# Redesigning a CheW minibinder through side-chain substitutions

A tyrosine sits in a loop of the target, offering both an aromatic ring to lean on and a hydroxyl for hydrogen bonding. The rest of the site mixes hydrophobic side chains with polar, often acidic, loops. The target is chemotaxis protein CheW from Bacillales, and its partner is a helical minibinder of 65 residues.

Target sequence: MEDFKAIIFSVGNVKFGIDINRVFSIDRMASVTVLPRLPSYMRGVLELRGEVIPLIDLRQFLLEYDDSEEMNSTRIITVKVDEQPIGLVVDAATDVLNISAHTIQRPNLDYEDISFILGVSKLNEDLLILLDIDKLLENITNLKELLQRI

Starting binder: SRREEFERRYRELVEIVASEFESEEVRRRVVEFAMRYRRFMVRVFLAVYSELFDEAQKNFLRSLL

All structures and binding effects here are computed predictions, not experimental findings. Each variant is built on and compared with the baseline, the best design so far.

## Arg29Leu + Val44Phe

Binder Arg29, in helix 2, forms a salt bridge with target Asp126 and hydrogen-bonds to the backbone of target Asn13. Binder Val44, in helix 3, grazes target Ile114 and Val120.

Q: Does this pair weaken predicted binding?

A: Yes, it does. The variant cannot be placed reliably on CheW. Losing arginine's polar contacts or crowding in a phenylalanine could each be responsible.

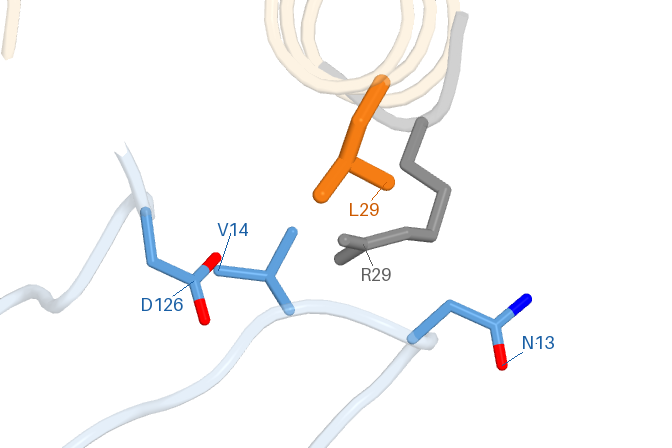
Arg29Leu near target Asn13 and Asp126, with the old side chain gray, the new one orange and target residues blue. Only one of the repeated predictions is pictured each time, with dashes for its possible hydrogen bonds; the discussion ignores those that don't recur across predictions.

## Arg36Ser + Leu46Asp

Binder Arg36, in helix 2, lies against target Tyr65 and hydrogen-bonds to it. Binder Leu46, in helix 3, rests on target Tyr111, the tyrosine introduced above.

Q: True or false: these substitutions cost some predicted binding.

A: True, modelled binding is lost. The geometry is uncertain, but aspartate seems a poor replacement for leucine against an aromatic ring. The serine may also contribute.

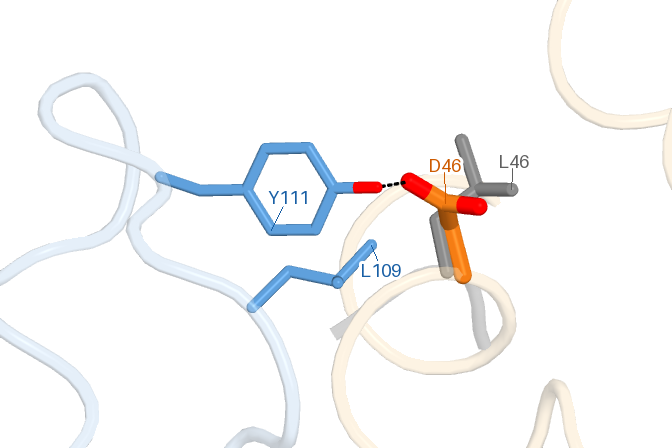
Leu46Asp with target Leu109 and Tyr111.

## Val26Tyr

Binder Val26, in helix 2, sits against target Asp126.

Q: Does Val26Tyr improve predicted binding?

A: No, the prediction worsens. No dependable pose emerges, though a large ring may simply not fit beside this part of CheW.

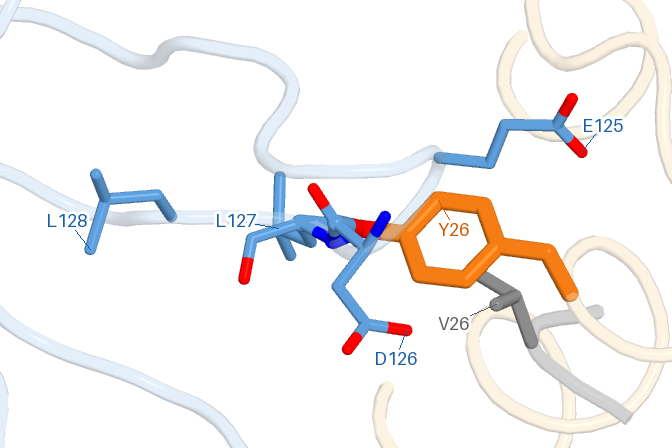
Val26Tyr beside target Glu125, Asp126 and Leu127.

## Tyr37Val + Arg43Glu

Binder Tyr37, in the loop between helices 2 and 3, contacts target Leu63 and Tyr65. Binder Arg43, in helix 3, salt-bridges to target Asp113 and touches target Ile114.

Q: Is this variant predicted to improve on the baseline?

A: No, it is a step backward, and its contacts are unresolved. Glutamate may repel target Asp113, while valine may lack the ring's reach.

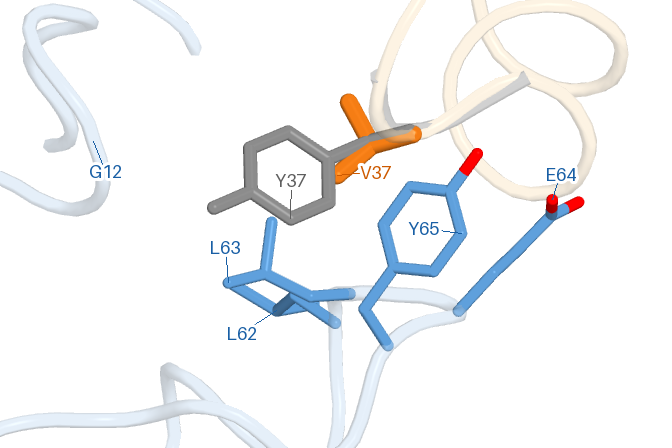
Tyr37Val near target Leu63 and Tyr65.

## Arg36Tyr + Ala47Tyr

Binder Arg36 hydrogen-bonds to target Tyr65. Binder Ala47, in helix 3, shares a backbone-to-backbone hydrogen bond with target Asn108.

Q: Do these tyrosines make a weaker predicted binder?

A: No, computed binding is about unchanged, so the starting design remains the baseline. Binder Tyr36 touches target Tyr65 without the hydrogen bond. Binder Tyr47 keeps its backbone bond, adds one to the backbone of target Ile114, and nestles among target Pro107, Tyr111, Ile114, Ser115 and Ile117. Gains and losses may cancel, or the added contacts may be worth little.

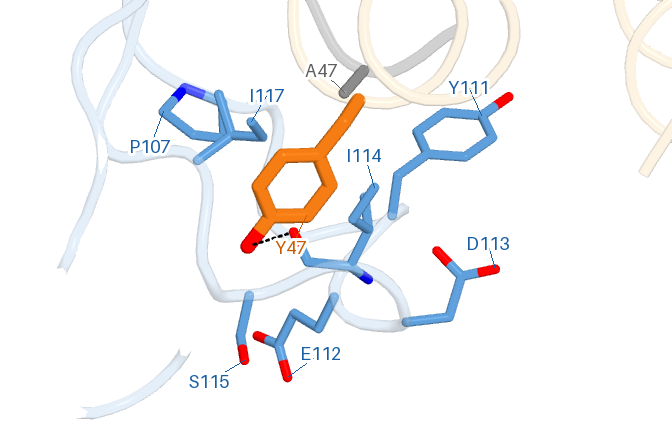
Ala47Tyr among target Pro107, Tyr111, Ile114 and Ile117.

## Phe21Tyr + Arg43Asn

Binder Phe21, in the loop after helix 1, lies against target Lys122, Asp126 and Leu127. Binder Arg43 pairs with target Asp113.

Q: True or false: this pair costs some predicted binding.

A: False; modelled binding improves, and both substitutions enter the baseline. Binder Tyr21 still contacts target Asp126 and Leu127. Binder Asn43 trades the salt bridge for packing and a hydrogen bond with target Tyr111, staying against target Ile114. A short amide may suit this loop, though neither substitution is tested alone.

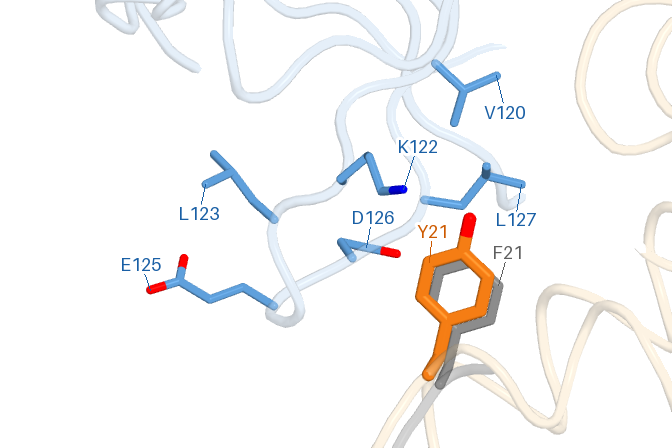
Phe21Tyr with target Lys122, Asp126 and Leu127.

## Glu32Thr

Binder Glu32, in helix 2, hydrogen-bonds to target Asn13.

Q: Does Glu32Thr improve predicted binding?

A: No, the prediction is far worse, with no trustworthy bound arrangement. Threonine is shorter and branches next to the backbone, so it may both miss the hydrogen bond and unsettle the helix.

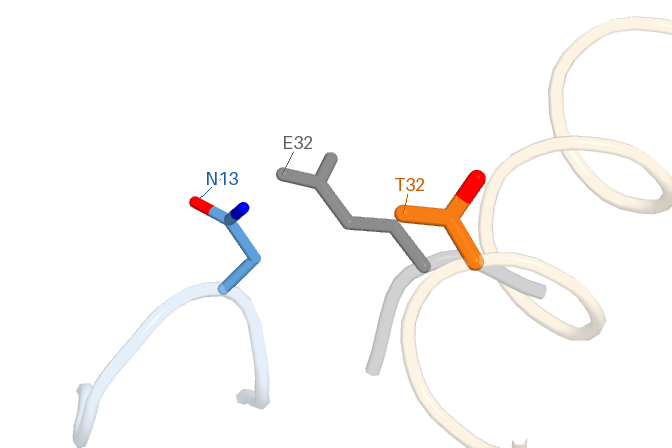
Glu32Thr beside target Asn13.

## Phe33Gln

Binder Phe33, in helix 2, touches target Asn13 and the target's hydrophobic Val14, Phe16 and Leu63.

Q: Is Phe33Gln predicted to be an improvement on the baseline?

A: Yes, a large one, and it is carried forward. Binder Gln33 stays against target Val14 and hydrogen-bonds to the backbone of target Asn13, while binder Tyr37 now also reaches Val14. At the edge of a hydrophobic patch, satisfying a backbone polar group may be worth more than an aromatic ring's packing.

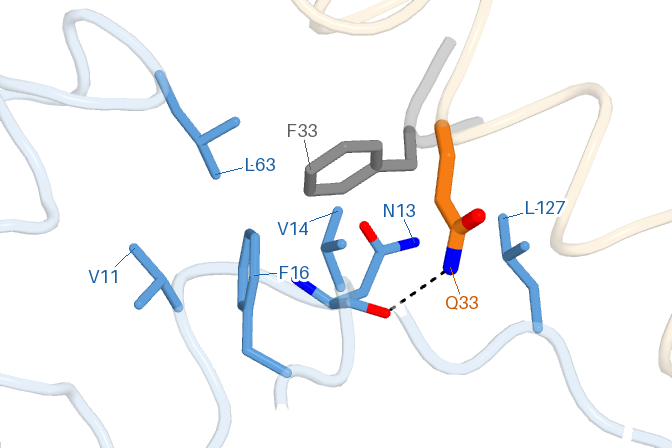
Phe33Gln with target Asn13, Val14, Phe16 and Leu63.

## Val26Gln

Binder Val26 now touches both Glu125 and Asp126 of the target.

Q: Does Val26Gln weaken predicted binding?

A: Yes, it does. Glutamine keeps those contacts and hydrogen-bonds to the backbone of target Glu125. However, binder Glu20 loses a salt bridge to target Lys122, and binder Val30 and Phe40 part from target Leu127 and Ile114, respectively. The longer side chain may nudge the binder out of place.

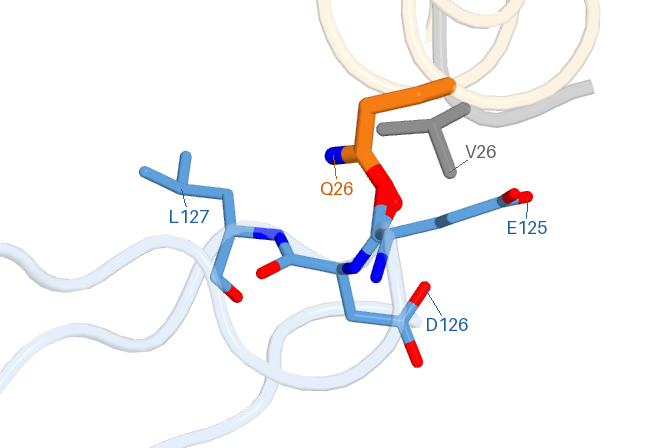
Val26Gln beside target Glu125, Asp126 and Leu127.

## Val26Lys + Tyr37Ile

Binder Val26 faces the target's acidic Glu125 and Asp126, while binder Tyr37 covers target Val14 and Leu63.

Q: True or false: these substitutions reduce predicted binding.

A: True, and by a lot. The complex cannot be modelled with confidence. Despite its complementary charge, lysine may be too long, and isoleucine may stand in poorly for a flat ring. Their effects cannot be separated.

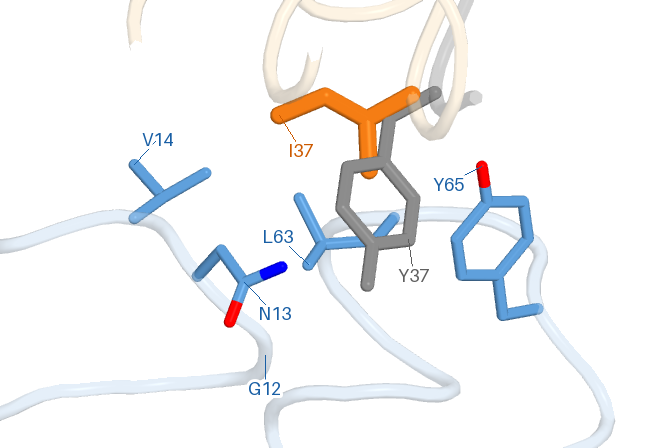
Tyr37Ile near target Val14, Leu63 and Tyr65.

## Leu65Phe

Leu65, the binder's last residue, only brushes target Tyr111 and Asp113.

Q: Does Leu65Phe improve predicted binding?

A: No, it is roughly neutral and is not kept. The phenylalanine finds no lasting contact with CheW, as might be expected at a mobile chain end.

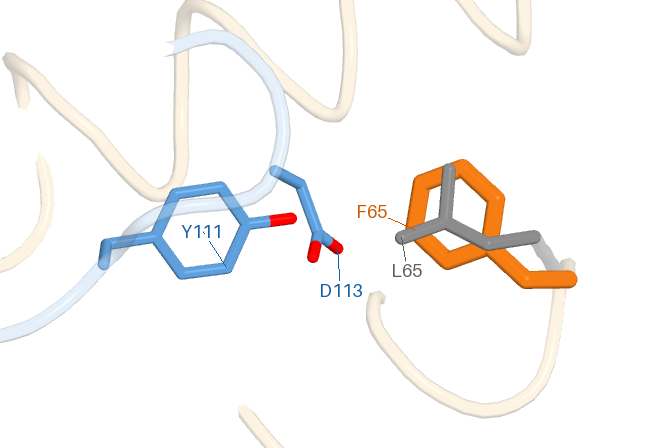
Leu65Phe with target Tyr111 and Asp113.

## Phe40Trp

Binder Phe40, in helix 3, sits in a hydrophobic cluster of target Phe16, Leu62, Leu63, Ile114 and Ile129.

Q: Is Phe40Trp predicted to beat the baseline?

A: No, it is a large step backward. Tryptophan keeps those neighbors and adds target Phe116 and Ile117, but the backbone hydrogen bond between binder Glu20 and target Lys122 disappears. The bigger ring may act as a wedge, disturbing distant parts of the interface.

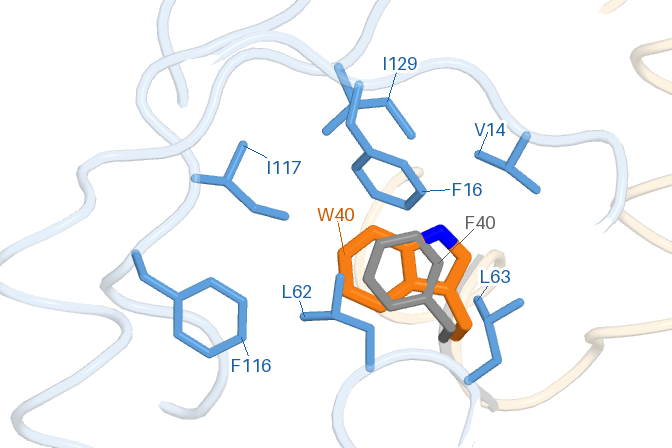
Phe40Trp among target Phe16, Leu62, Leu63, Phe116, Ile117 and Ile129.

## Val26Ala + Val30Ile

Binder Val26 contacts target Glu125 and Asp126. One helical turn along, binder Val30 meets target Leu127.

Q: Does this pair make a weaker predicted binder?

A: No, a stronger one in the model, and it becomes the baseline. Binder Ala26 only skims the acidic pair, and binder Ile30 holds on to target Leu127, although binder Glu20 loses its salt bridge to target Lys122. Less bulk at one turn and more at the next may seat the helix better, but the credit belongs to the pair.

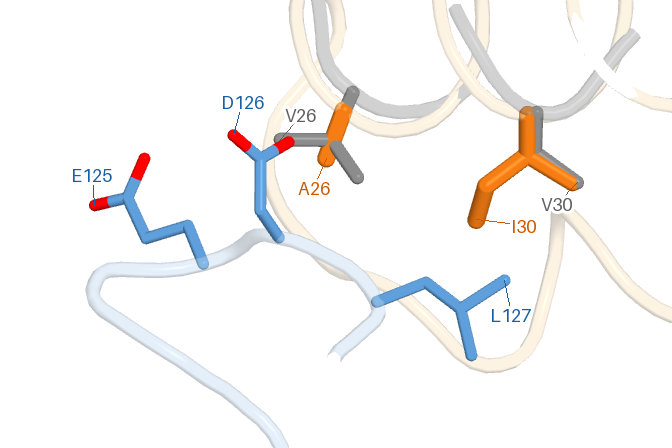
Val26Ala + Val30Ile beside target Glu125, Asp126 and Leu127.

## Ser50Asp

Binder Ser50, in helix 3, makes only glancing contact with target Asn108.

Q: True or false: Ser50Asp costs some predicted binding.

A: False; computed binding stays about level, and the baseline stands. Aspartate touches target Asn108 and hydrogen-bonds to it, perhaps merely replacing bonds to water.

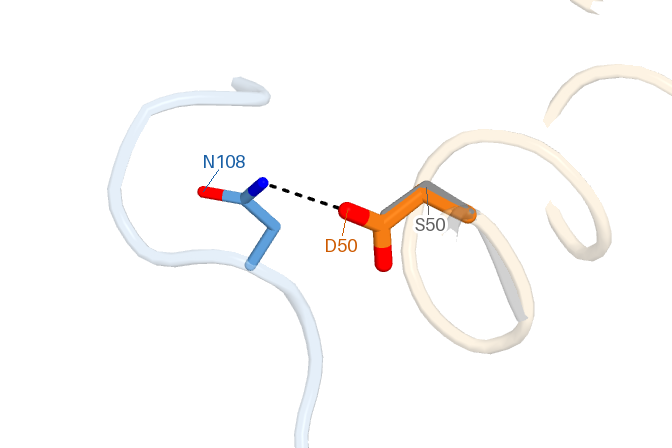
Ser50Asp beside target Asn108.

## Glu32Thr + Tyr37Ser

Binder Glu32 now hardly reaches target Asn13, while binder Tyr37 spans target Val14, Leu63 and Tyr65.

Q: Does this pair improve predicted binding?

A: No, the prediction is much worse. Binder Thr32 touches target Asn13. Binder Ser37 hydrogen-bonds to the backbone of target Leu63 but loses target Val14 and Tyr65. Binder Arg29 and Arg36 also approach like charges, target Lys15 and Arg59. Lost ring packing may hurt, but Glu32Thr alone is already very costly on an earlier baseline.

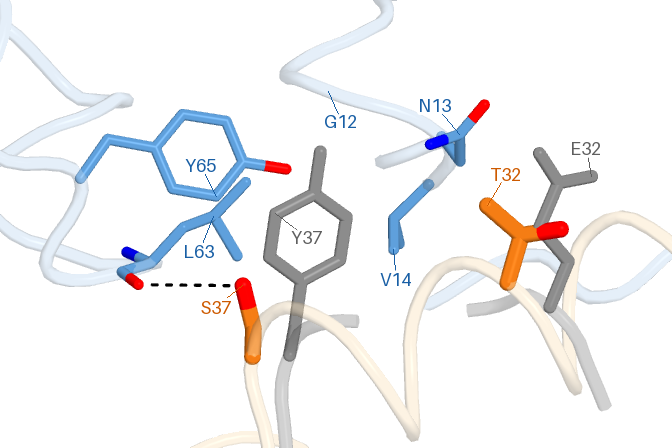
Glu32Thr + Tyr37Ser near target Asn13, Val14, Leu63 and Tyr65.

## Tyr49Ile

Binder Tyr49, in helix 3, leans on target Gln105.

Q: Is Tyr49Ile predicted to be an advance on the baseline?

A: No, it is a major setback. Isoleucine scarcely reaches target Gln105 and Val120. A broad ring probably covers the glutamine better, though this small contact change does not fully explain so large a loss.

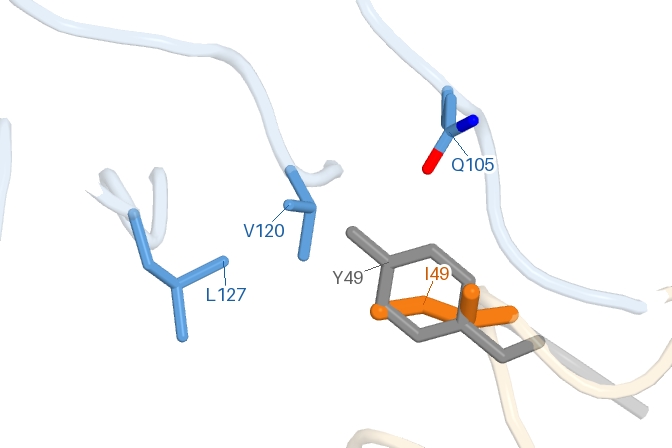
Tyr49Ile with target Gln105, Val120 and Leu127.

## Leu46Gly

Binder Leu46 rests against the ring of target Tyr111.

Q: Does Leu46Gly weaken predicted binding?

A: Yes, it does. Glycine makes little contact with the ring, binder Asn43 loses its hydrogen bond to that same tyrosine, and binder Phe40 leaves target Ile114. Leucine may hold the target loop in position, and glycine may also loosen the helix.

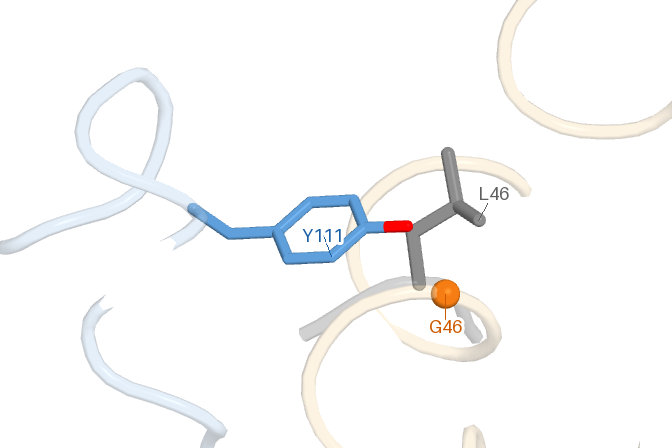
Leu46Gly beside target Tyr111.

## Tyr37Asp

Binder Tyr37 lies across target Val14, Leu63 and Tyr65.

Q: True or false: Tyr37Asp sacrifices predicted binding.

A: True, a great deal of it. Aspartate hydrogen-bonds to target Asn13 and Tyr65 and still touches target Val14, but leaves target Leu63. Binder Gln33 also loses target Val14, and binder Phe40 loses target Leu62 and Ile117. New polar bonds apparently cannot replace the packing that the ring supports.

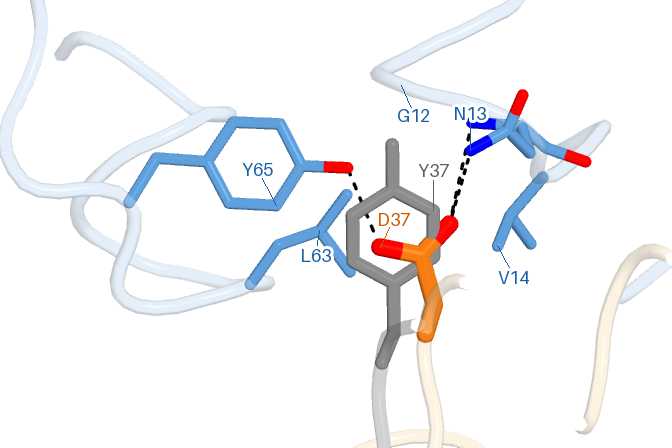
Tyr37Asp near target Asn13, Val14, Leu63 and Tyr65.

## What CheW wants from a binder

The best design overall carries Phe21Tyr + Val26Ala + Val30Ile + Phe33Gln + Arg43Asn. It is predicted to bind far better than the start, with a confidently modelled interface.

Final binder: SRREEFERRYRELVEIVASEYESEEARRRIVEQAMRYRRFMVNVFLAVYSELFDEAQKNFLRSLL

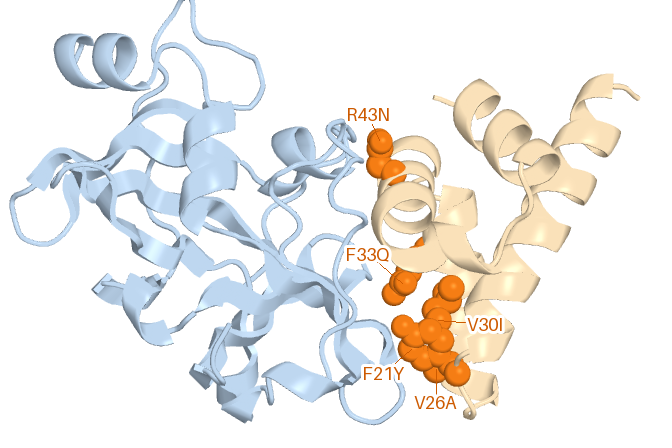
The final complex, with the target pale blue, the binder pale orange and the substituted side chains as orange spheres.

The predictions favor aromatic anchors on the binder: Phe40 in the cluster around target Phe16, Leu62 and Leu63, Tyr37 across target Val14, Leu63 and Tyr65, and Tyr49 on target Gln105. Binder Leu46 covers target Tyr111, while binder Ala47 and Val48 make backbone hydrogen bonds with target Asn108 and Gln105.

Around these anchors, the clearest predicted gain comes from an amide, binder Gln33, at the backbone of target Asn13. The other favored binder residues are supported only as pairs: Tyr21 with Asn43, whose amide bonds to target Tyr111, and a small Ala26 with a hydrophobic Ile30 against target Leu127.

The predictions argue against enlarging binder positions 26 or 40, placing threonine at 32, stripping the leucine from 46, or removing the rings at 37 and 49. They tend to favor side chains that preserve the surrounding fit over those that add local contacts at its expense.